The binder in this example, a nanobody, covers a mostly greasy patch on an ArsD family arsenic metallochaperone from Clostridia. Proteins of this family carry arsenic to an efflux pump.

Target sequence: MEAKKDNSEIVVYENNDEVADSIELRRFNKLCKILESKNICIKRYSFVEDREQFRQNKDLWHLICCAGIDMLPATYVNGKIEKIEGYPTKKDIYRWMSDV

Starting nanobody sequence: EVQLVESGGGLVQPGGSLRLSCAASGFTVSDYAFAWFRQAPGKEREGVSGISGIAGTTYYADSVKGRFTISSDNAKNTVYLQMNSLRPEDTAVYYCARAGYIYEGGVITIYFKYWGKGTLVTVSS

Here is the predicted structure of the unmutated complex.
């Protein structure tokens, strides 16, 4: 059984600007810890540290090469952009996972 | 605050050279895309050259290829336009612009969002 087929793949691309540590970033970090305890893994890639992962997302790479990084954080779900300029909420995550 | 300040314009004879500077503040030039535009009296503004800091690529309008060179200096947070072999038809106000986007209905549309005030280049005998 392939676990990947049973779950939505949620990937967050973010800018690791330490000066920009925000309430929203802290909220999302706490949310990720809660989700991890439920075996829900949110992939996260840093623009500074994970540049190759950004390049592998050809849709995102084109957008940021043309328009810059202001759209980060950007979230892709199963390869489709679903949110920009903010981290996912708990409501966003469960909606994308379709846990009915 | 995002700001772009052009400088380096002036009066130059045909065949001469100028280097325009676009000093950026409020953001890091290497994380964005920029273009130089120009507008001659009575004409529409046109794109001249572009650079993507992230892709490391450049673009030139056909009318300036081989004569103009766009570059950036990340340490000075500045974008440059080196203009050589200048012609009277290059006379215009030159603007530096930084790319941005609009996000509506799940669709991202790219456009030049931030603009400097411009610097005048006059090519005349």
């Amino acid at each position: 059984m392939e676990a990947k087929k049973d779950n939505s793949e949620i990937v967050v691309y973010e800018n690791n600007d330490e000066v920009a540590d925000s309430i929203e970033l802290r909220r999302f970090n706490k949310l990720c810890k809660i989700l991890e305890s439920k075996n829900i893994c949110i992939k996260r890639y840093s623009f500074v540290e994970d540049r190759e992962q950004f390049r592998q997302n050809k849709d995102l790479w084109h957008l940021i090469c043309c328009a810059g990084i202001d759209m980060l954080p950007a979230t892709y779900v199963n390869g489709k952009i679903e949110k920009i300029e903010g981290y996912p909420t708990k409501k966003d995550i469960y909606r994308w996972m379709s846990d009915v | 605050e995002v700001q772009l300040v052009e400088s380096g314009g002036g009066l130059v004879q045909p065949g001469g050279s100028l280097r325009l500077s676009c000093a950026a503040s409020g953001f890091t030039v290497s994380d964005y895309a920029f273009a130089w535009f120009r507008q001659a009296p009575g004409k529409e503004r046109e794109g001249v050259s572009g650079i993507s800091g992230i892709a490391g690529t450049t673009y030139y309008a056909d009318s300036v290829k081989g004569r103009f060179t766009i570059s950036s200096d990340n340490a000075k947070n500045t974008v440059y336009l080196q203009m050589n072999s200048l012609r009277p038809e290059d006379t215009a106000v030159y603007y530096c612009a930084r790319a941005g986007y609009i996000y509506e209905g799940g669709v991202i549309t790219i456009y030049f969002k931030y603009w400097g005030k411009g610097t005048l280049v006059t090519v005349s005998s």

Residues are numbered sequentially along each chain as shown, not by an antibody scheme. The target's patch combines helix residues (Trp61, Leu63, Ile64, Cys65, Cys66, Ala67), the loop after them (Gly68, Ile69, Asp70, Met71), and the nearby Phe47, Ile81, Ile84 and Glu85. Asp70 and Glu85 supply negative charge at its edge.

Three binder loops met this surface. In CDR1, Asp31 paired backbone to backbone with Ile69, Tyr32 covered the Gly68–Asp70 loop and hydrogen-bonded to Asp70, and Ala33 touched Cys66. In CDR2, Ser52 hydrogen-bonded to the backbone of Cys65, Ile54 filled a pocket lined by Phe47, Trp61, Ile64 and Cys65, and Ala55 touched Cys65. In CDR3, Arg98 formed a salt bridge with Asp70, Tyr101 spanned Ala67 to Glu85, Tyr103 met Ile84, and Ile108 and Ile110 met Leu63, with Ile110 also reaching Cys66 and Ala67.

Both the complexes and the judgments of binding below were computed, not measured in a laboratory.

### Candidate 1: Ile54 and Gly100

The first candidate carried p.Ile54Pro/p.Gly100Tyr. It was predicted to stick to the target far worse than the current lead, which stayed the starting design. Ile54 had sat among the target's Phe47, Trp61, Ile64 and Cys65, while Gly100 only grazed Ala67. Neither new residue could be placed dependably, so their contacts cannot be read. Proline is smaller than isoleucine and may have filled the greasy pocket poorly, but the effect of tyrosine at 100 was not separated.

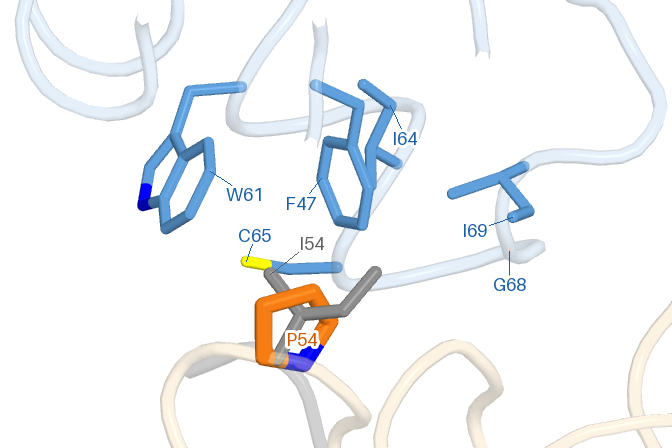
Close-up of p.Ile54Pro, with the old side chain in gray, the new one in orange and target residues, including Phe47, Trp61, Ile64 and Cys65, in blue. In every panel, a dashed line is a polar contact in that particular model; some don't hold up in repeat predictions, and the text doesn't count them.

### Candidate 2: Gly100 and Tyr103

The next candidate carried p.Gly100Ser/p.Tyr103Pro. The target was modelled as associating with it far less readily than with the current lead, which was kept. Ser100 still only grazed Ala67, and Pro103 still touched Ile84, as Tyr103 had. The listed contacts therefore do not account for so large a drop. Losing tyrosine's broad aromatic ring may have contributed.

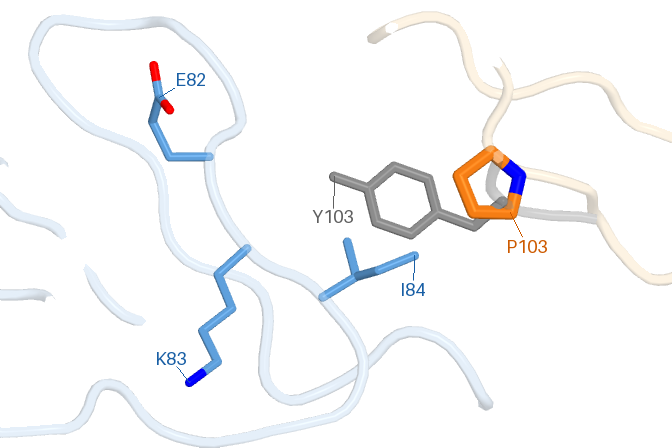
Close-up of p.Tyr103Pro near target residues Glu82, Lys83 and Ile84.

### Candidate 3: Ser52

This candidate carried the single substitution p.Ser52Gly. Its predicted effect on binding was roughly null, and the current lead was retained. Glycine has no side chain to replace serine's hydrogen bond to the backbone of Cys65, so that bond disappeared. Tyr32 also lost its bond to Asp70, while Tyr101 exchanged a bond to the backbone of Asp70 for one to that of Leu63. Ala33 and Ala99 gained contact with Ala67, which may have helped offset the losses.

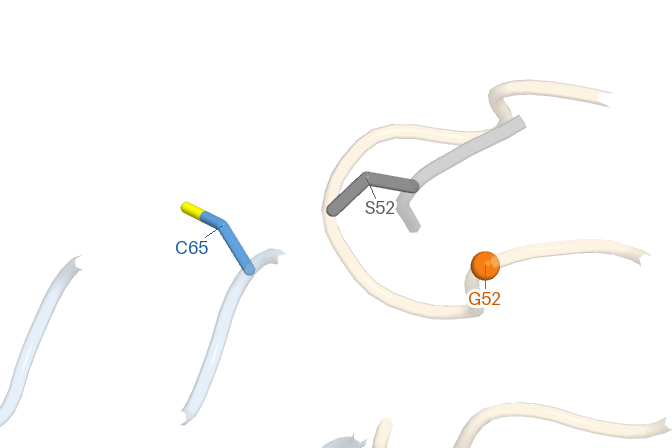
Close-up of p.Ser52Gly beside target residue Cys65.

### Candidate 4: Asp31, Ser52, Gly56 and Tyr101

Here the substitutions were p.Asp31Asn/p.Ser52Asn/p.Gly56Asp/p.Tyr101Pro. The takeaway was that predicted binding deteriorated, so none was carried forward. Asn31 kept the contacts with Ile69, Asn52 kept the bond to the Cys65 backbone, and position 56 touched nothing steadily before or after. Pro101 retained Asp70, Met71 and Ile84 but lost Ala67, Glu85 and all of tyrosine's hydrogen bonds. That loss is a plausible cause, since proline's side chain is smaller and cannot hydrogen-bond, though the four changes were never separated.

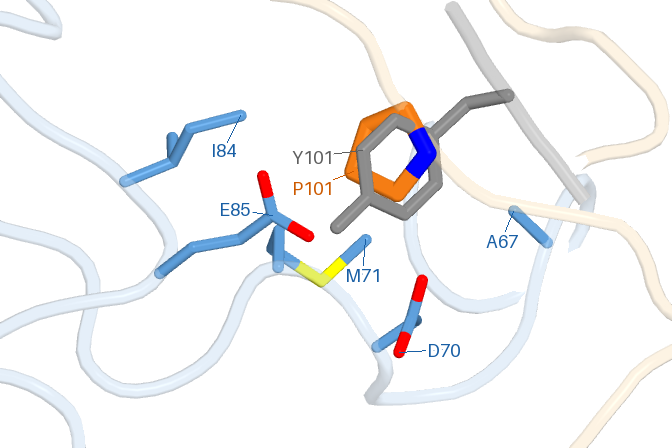
Close-up of p.Tyr101Pro near target residues Ala67, Asp70, Met71, Ile84 and Glu85.

### Candidate 5: Tyr103

This candidate carried p.Tyr103Val alone. The substitution was predicted to be unfavorable for binding, and Tyr103 stayed in the current lead. Val103 still touched Ile84. Contacts elsewhere shifted just as they had with p.Ser52Gly, which had been roughly neutral, so those shifts are an unlikely explanation. More probably, valine's smaller, nonaromatic side chain covered this edge of the target less well.

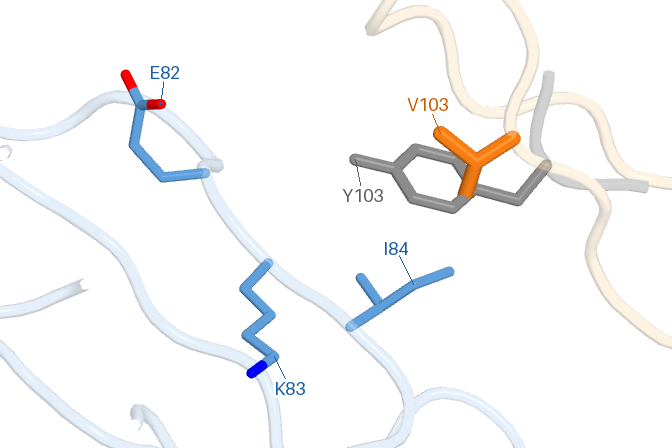
Close-up of p.Tyr103Val near target residues Glu82, Lys83 and Ile84.

### Candidate 6: Tyr101 and Tyr103

Both CDR3 tyrosines changed in p.Tyr101Gly/p.Tyr103Arg. Relative to the current lead, which did not change, this candidate was predicted to bind far worse. Tyr101 had touched five target residues and hydrogen-bonded to Glu85 and to the backbones of Asp70 and Met71; Tyr103 had met Ile84. The model gave no trustworthy position for either replacement. Glycine offers no side chain to cover that surface, which probably mattered, but arginine's share is unknown.

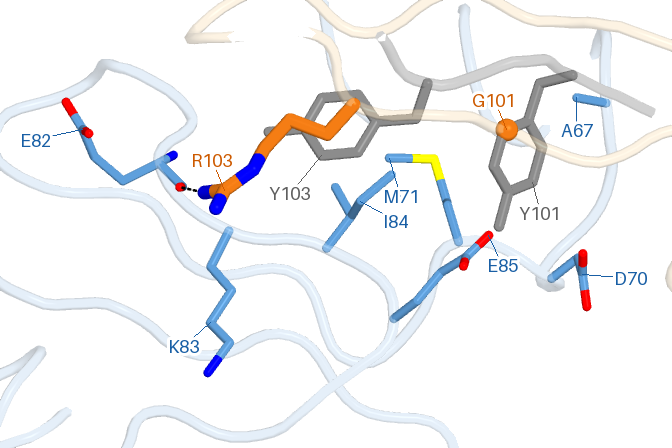
Close-up of p.Tyr101Gly/p.Tyr103Arg near target residues including Ala67, Asp70, Met71, Ile84 and Glu85.

### Candidate 7: Ala99 and Ile108

The pair tested next was p.Ala99Val/p.Ile108Thr. This candidate was expected to stick to the target far worse than the current lead, which remained in place. Ala99 had lightly touched Cys66 and Ala67, and Ile108 had rested on Leu63. The new residues' placement was too uncertain to interpret. Threonine is more polar than isoleucine and so probably suited greasy Leu63 less, although the valine may also have done harm.

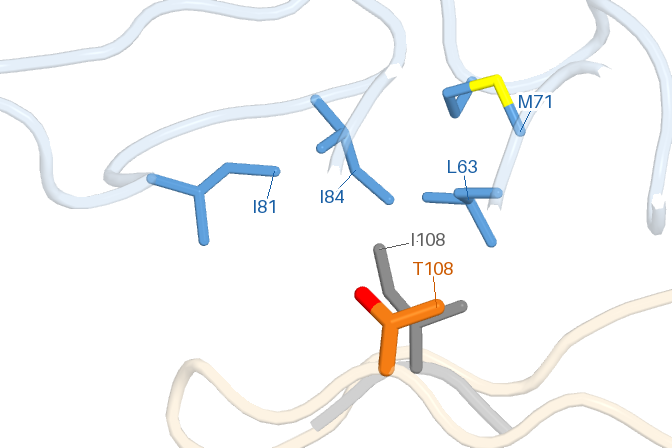
Close-up of p.Ile108Thr near target residues Leu63, Met71, Ile81 and Ile84.

### Candidate 8: Asp31, Tyr101, Tyr103 and Ile110

Four substitutions came together in p.Asp31Leu/p.Tyr101Leu/p.Tyr103Asn/p.Ile110Val. The target was predicted to associate less readily with this candidate than with the current lead, and all four were dropped. Leu31 still met Ile69, and Asn103 still met Ile84. Leu101 kept only Ala67 and Met71, losing Asp70, Ile84, Glu85 and the hydrogen bonds, while Val110 lost Leu63. The reduced reach at 101 probably contributed, but no single change can be blamed.

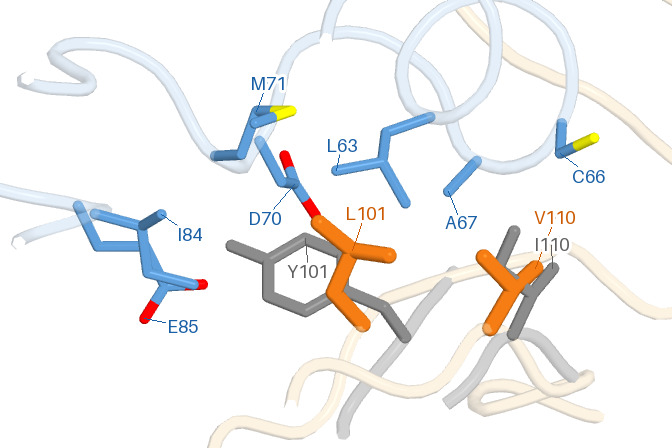
Close-up of p.Tyr101Leu/p.Ile110Val near target residues including Leu63, Cys66, Ala67, Asp70 and Glu85.

### Candidate 9: Ala55

This candidate carried p.Ala55Val alone. Its effect on binding was predicted to be close to null, and Ala55 was kept. The larger valine touched Trp61 as well as Cys65, but neighboring Ile54 lost its contact with Phe47. One greasy contact gained and another lost may explain the near balance.

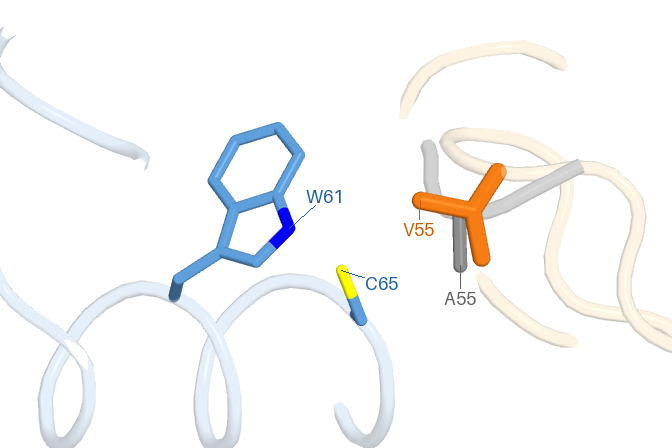
Close-up of p.Ala55Val near target residues Trp61 and Cys65.

### Candidate 10: Ala33

The single substitution here was p.Ala33Pro. The takeaway was that predicted binding improved, and Pro33 entered the current lead. Ala33 had touched only Cys66; Pro33 touched Cys66 and Ala67, and the binder's Ala99 also settled against Ala67. Proline's larger nonpolar side chain probably covered this small, greasy part of the helix better.

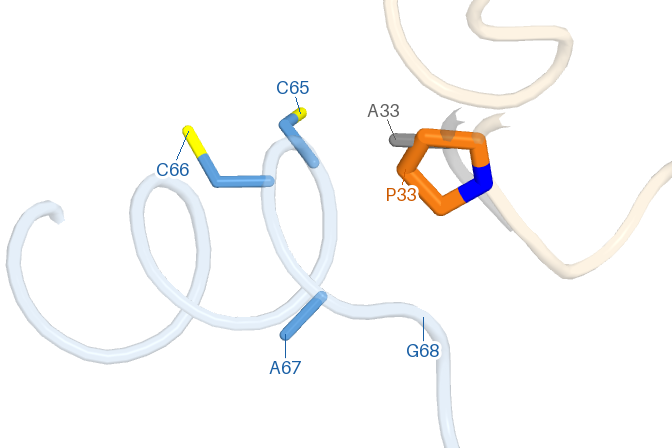
Close-up of p.Ala33Pro near target residues Cys65, Cys66, Ala67 and Gly68.

### Candidate 11: Tyr32 and Gly100

Added to the Pro33 lead were p.Tyr32Arg/p.Gly100Ala. The pair was predicted to be strongly unfavorable for binding, and the current lead stood. Tyr32 had covered Gly68, Ile69 and Asp70 and hydrogen-bonded to Asp70. Neither replacement was confidently positioned. Arginine's positive charge might have been expected to suit Asp70, but it apparently did not make up for the lost aromatic ring, unless the change at 100 was responsible.

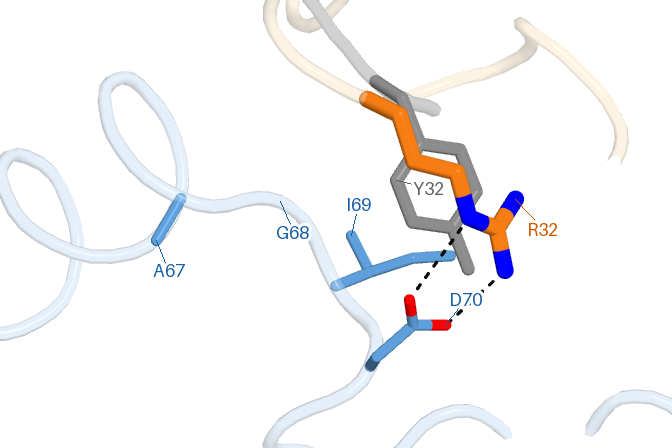
Close-up of p.Tyr32Arg near target residues Ala67, Gly68, Ile69 and Asp70.

### Candidate 12: Pro33, Ile54, Arg98 and Gly100

This candidate combined p.Pro33Lys/p.Ile54Leu/p.Arg98Leu/p.Gly100Gln. Relative to the current lead, it was predicted to bind far worse, and Pro33 was retained. The placement of all four new residues was unreliable. Leucine at 98 cannot form arginine's salt bridge with Asp70, a likely cost. Lysine at 33 also put a charge where proline had met Cys66 and Ala67, and the separate contributions remain unknown.

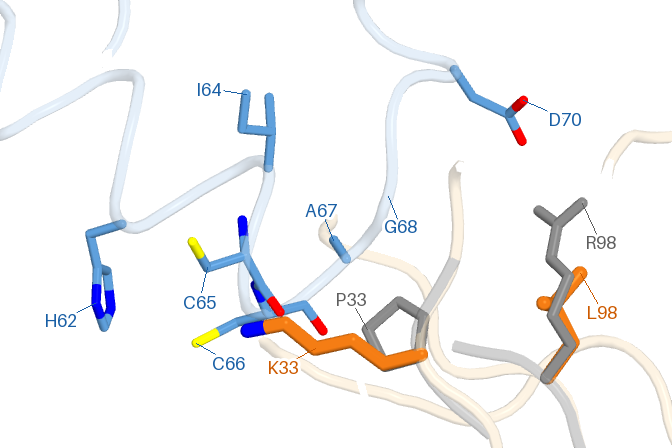
Close-up of p.Pro33Lys/p.Arg98Leu, laid onto the earlier design's pose, near target residues including Cys66, Ala67 and Asp70.

### Candidate 13: Asp31, Tyr32, Ala55 and Ile110

The substitutions were p.Asp31Trp/p.Tyr32His/p.Ala55Val/p.Ile110Met. The candidate was predicted to stick to the target far worse than the current lead, which was unchanged. Trp31 gained Phe47 but lost the backbone pairing with Ile69. His32 lost Asp70 altogether, Val55 only grazed Cys65, and Ser52 lost its bond to the Cys65 backbone. Met110 kept its predecessor's contacts, and Thr28 gained a bond to the target's Glu18. The lost polar contacts probably outweighed the gains.

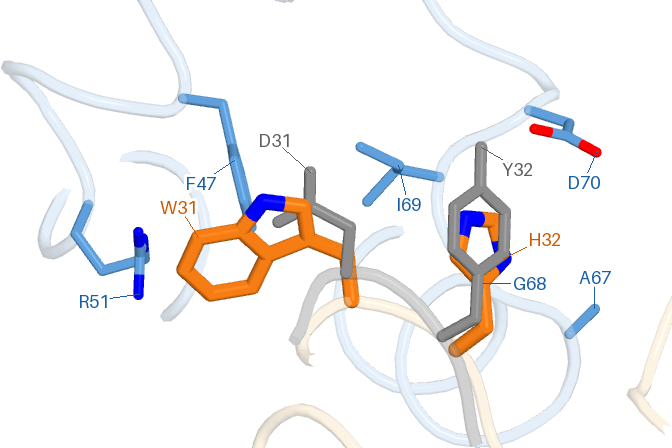
Close-up of p.Asp31Trp/p.Tyr32His near target residues including Phe47, Gly68, Ile69 and Asp70.

### Candidate 14: Tyr101 and Ile110

This candidate carried p.Tyr101Phe/p.Ile110Pro. The target was modelled as associating with it more readily than with the current lead, so both substitutions were carried forward. Phe101 kept Asp70, Met71, Ile84 and Glu85 but lost Ala67 and tyrosine's hydrogen bonds to Glu85 and the Met71 backbone. Pro110 kept Cys66 and Ala67 but lost Leu63. The contacts, fewer than before, do not explain the gain, and the pair was not separated.

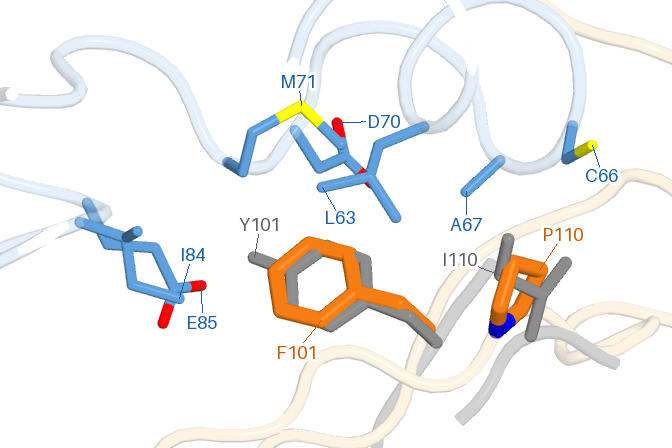
Close-up of p.Tyr101Phe/p.Ile110Pro near target residues including Leu63, Cys66, Ala67, Met71 and Glu85.

### Candidate 15: Asp31 and Phe34

Next came p.Asp31Asn/p.Phe34Leu. The predicted effect on binding was about null, and neither substitution was adopted. Asn31 rested on Ile69 as Asp31 had, and position 34 had no steady target contact in either version. Ser52 lost its bond to the Cys65 backbone, apparently at little cost. Removing the charge at 31 seemed tolerable because the contact there was with uncharged Ile69.

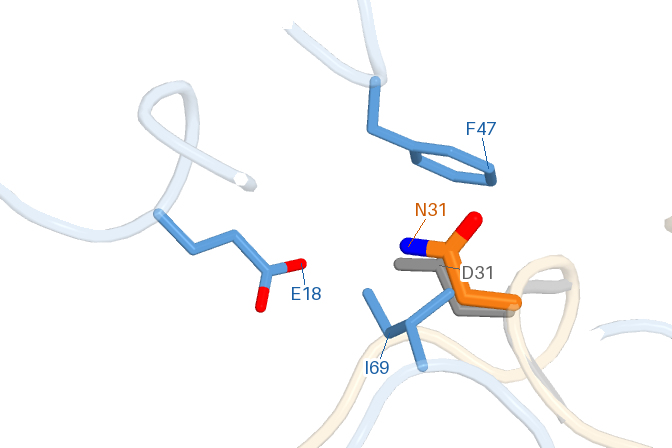
Close-up of p.Asp31Asn near target residues Glu18, Phe47 and Ile69.

### Candidate 16: Asp31 and Ile54

This candidate carried p.Asp31Gly/p.Ile54Lys. The takeaway was that predicted binding deteriorated sharply, and the current lead was kept. Gly31 only brushed Gly68 and Ile69. Lys54 held on to Cys65 but lost Phe47, Trp61 and Ile64, while Ser52 and Ala55 also lost their Cys65 contacts. A charged lysine probably suited that greasy pocket badly, though glycine at 31 may have added to the loss.

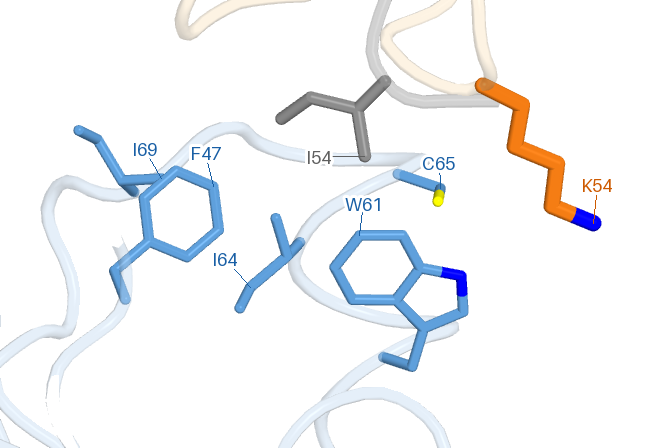
Close-up of p.Ile54Lys near target residues Phe47, Trp61, Ile64, Cys65 and Ile69.

### Candidate 17: Gly100 and Pro110

The pair here was p.Gly100Gln/p.Pro110Asp. It was predicted to be strongly unfavorable for binding, and Pro110 stayed in the current lead. Pro110 had rested on Cys66 and Ala67, with Gly100 grazing Ala67. No reliable placement emerged for the new residues. Aspartate's negative charge was probably a poor match for that nonpolar surface, but glutamine's part cannot be excluded.

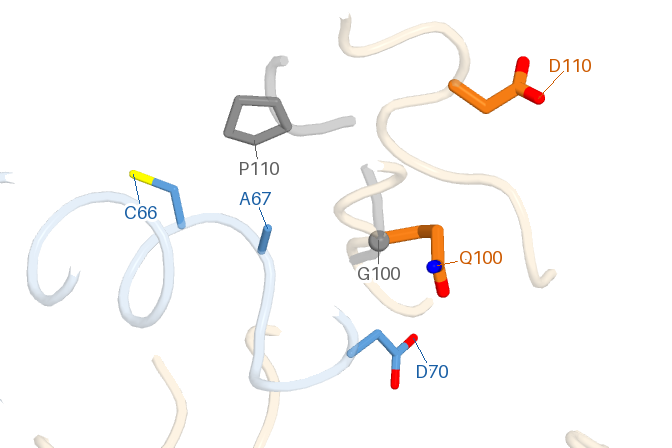
Close-up of p.Gly100Gln/p.Pro110Asp, laid onto the earlier design's pose, near target residues Cys66, Ala67 and Asp70.

### Candidate 18: Asp31, Phe34, Ser52 and Ala55

This candidate carried p.Asp31Asn/p.Phe34Leu/p.Ser52Asn/p.Ala55Ile. Relative to the current lead, it was predicted to bind better, and all four substitutions were adopted. Asn31 still met Ile69, Leu34 still touched nothing steadily, and Asn52 kept the bond to the Cys65 backbone. Ile55 only grazed Trp61 and Cys65, and Pro33 lost Ala67. Since the changes at 31 and 34 had been about neutral as a pair, the gain probably involved Asn52, Ile55 or the combination; the contacts do not show which.

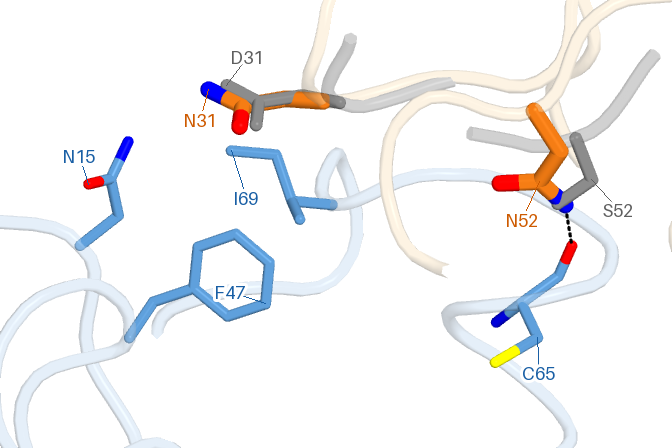
Close-up of p.Asp31Asn/p.Ser52Asn near target residues Asn15, Phe47, Cys65 and Ile69.

### The final design

The last candidate was the best overall, and was predicted to bind far better than the starting design. It carried p.Asp31Asn/p.Ala33Pro/p.Phe34Leu/p.Ser52Asn/p.Ala55Ile/p.Tyr101Phe/p.Ile110Pro.

Final nanobody sequence: EVQLVESGGGLVQPGGSLRLSCAASGFTVSNYPLAWFRQAPGKEREGVSGINGIIGTTYYADSVKGRFTISSDNAKNTVYLQMNSLRPEDTAVYYCARAGFIYEGGVITPYFKYWGKGTLVTVSS

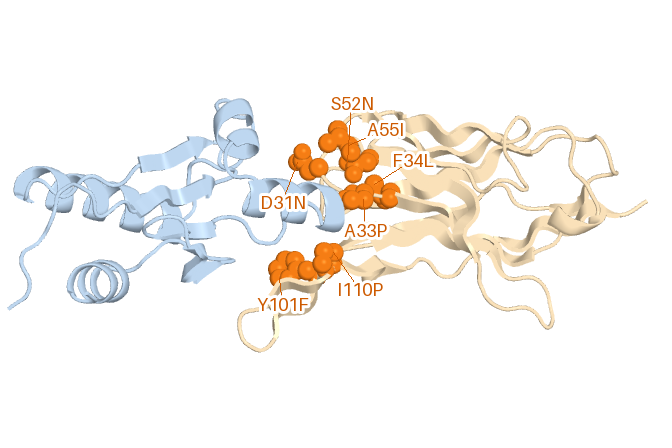
The whole final complex, with the target in pale blue, the binder in pale orange and the side chains that differ from the start as orange spheres.

### What this target wants from a binder

The predictions favor a largely nonpolar binder surface with a few well-placed polar contacts. At 54, isoleucine suits the pocket of Phe47, Trp61, Ile64 and Cys65; proline, leucine and lysine all appeared in much weaker candidates, though never alone. At 33, proline against Cys66 and Ala67 has the clearest support, having improved predicted binding by itself. Proline at 110 is also favored, but only as tested with Phe101, and a charge there is best avoided. Isoleucine at 108 suits Leu63.

Aromatic residues are favored at 101 and 103. Phenylalanine served at 101 without tyrosine's hydrogen bonds, whereas glycine, proline and leucine appeared only in weaker candidates. At 103, valine alone was worse than tyrosine. Near Asp70, the predictions favor keeping Tyr32 and the positive charge of Arg98, although neither was tested alone.

Positions 31, 52 and 55 look more forgiving. Asparagine was tolerated at 31, losing the Ser52 side chain cost little, and valine at 55 was roughly neutral by itself. Asn52 and Ile55 belong to the best design, but their separate value is unproven. Finally, every candidate that replaced Gly100 fell far behind. Other changes were always present, so keeping that glycine is a sensible precaution, not an established rule.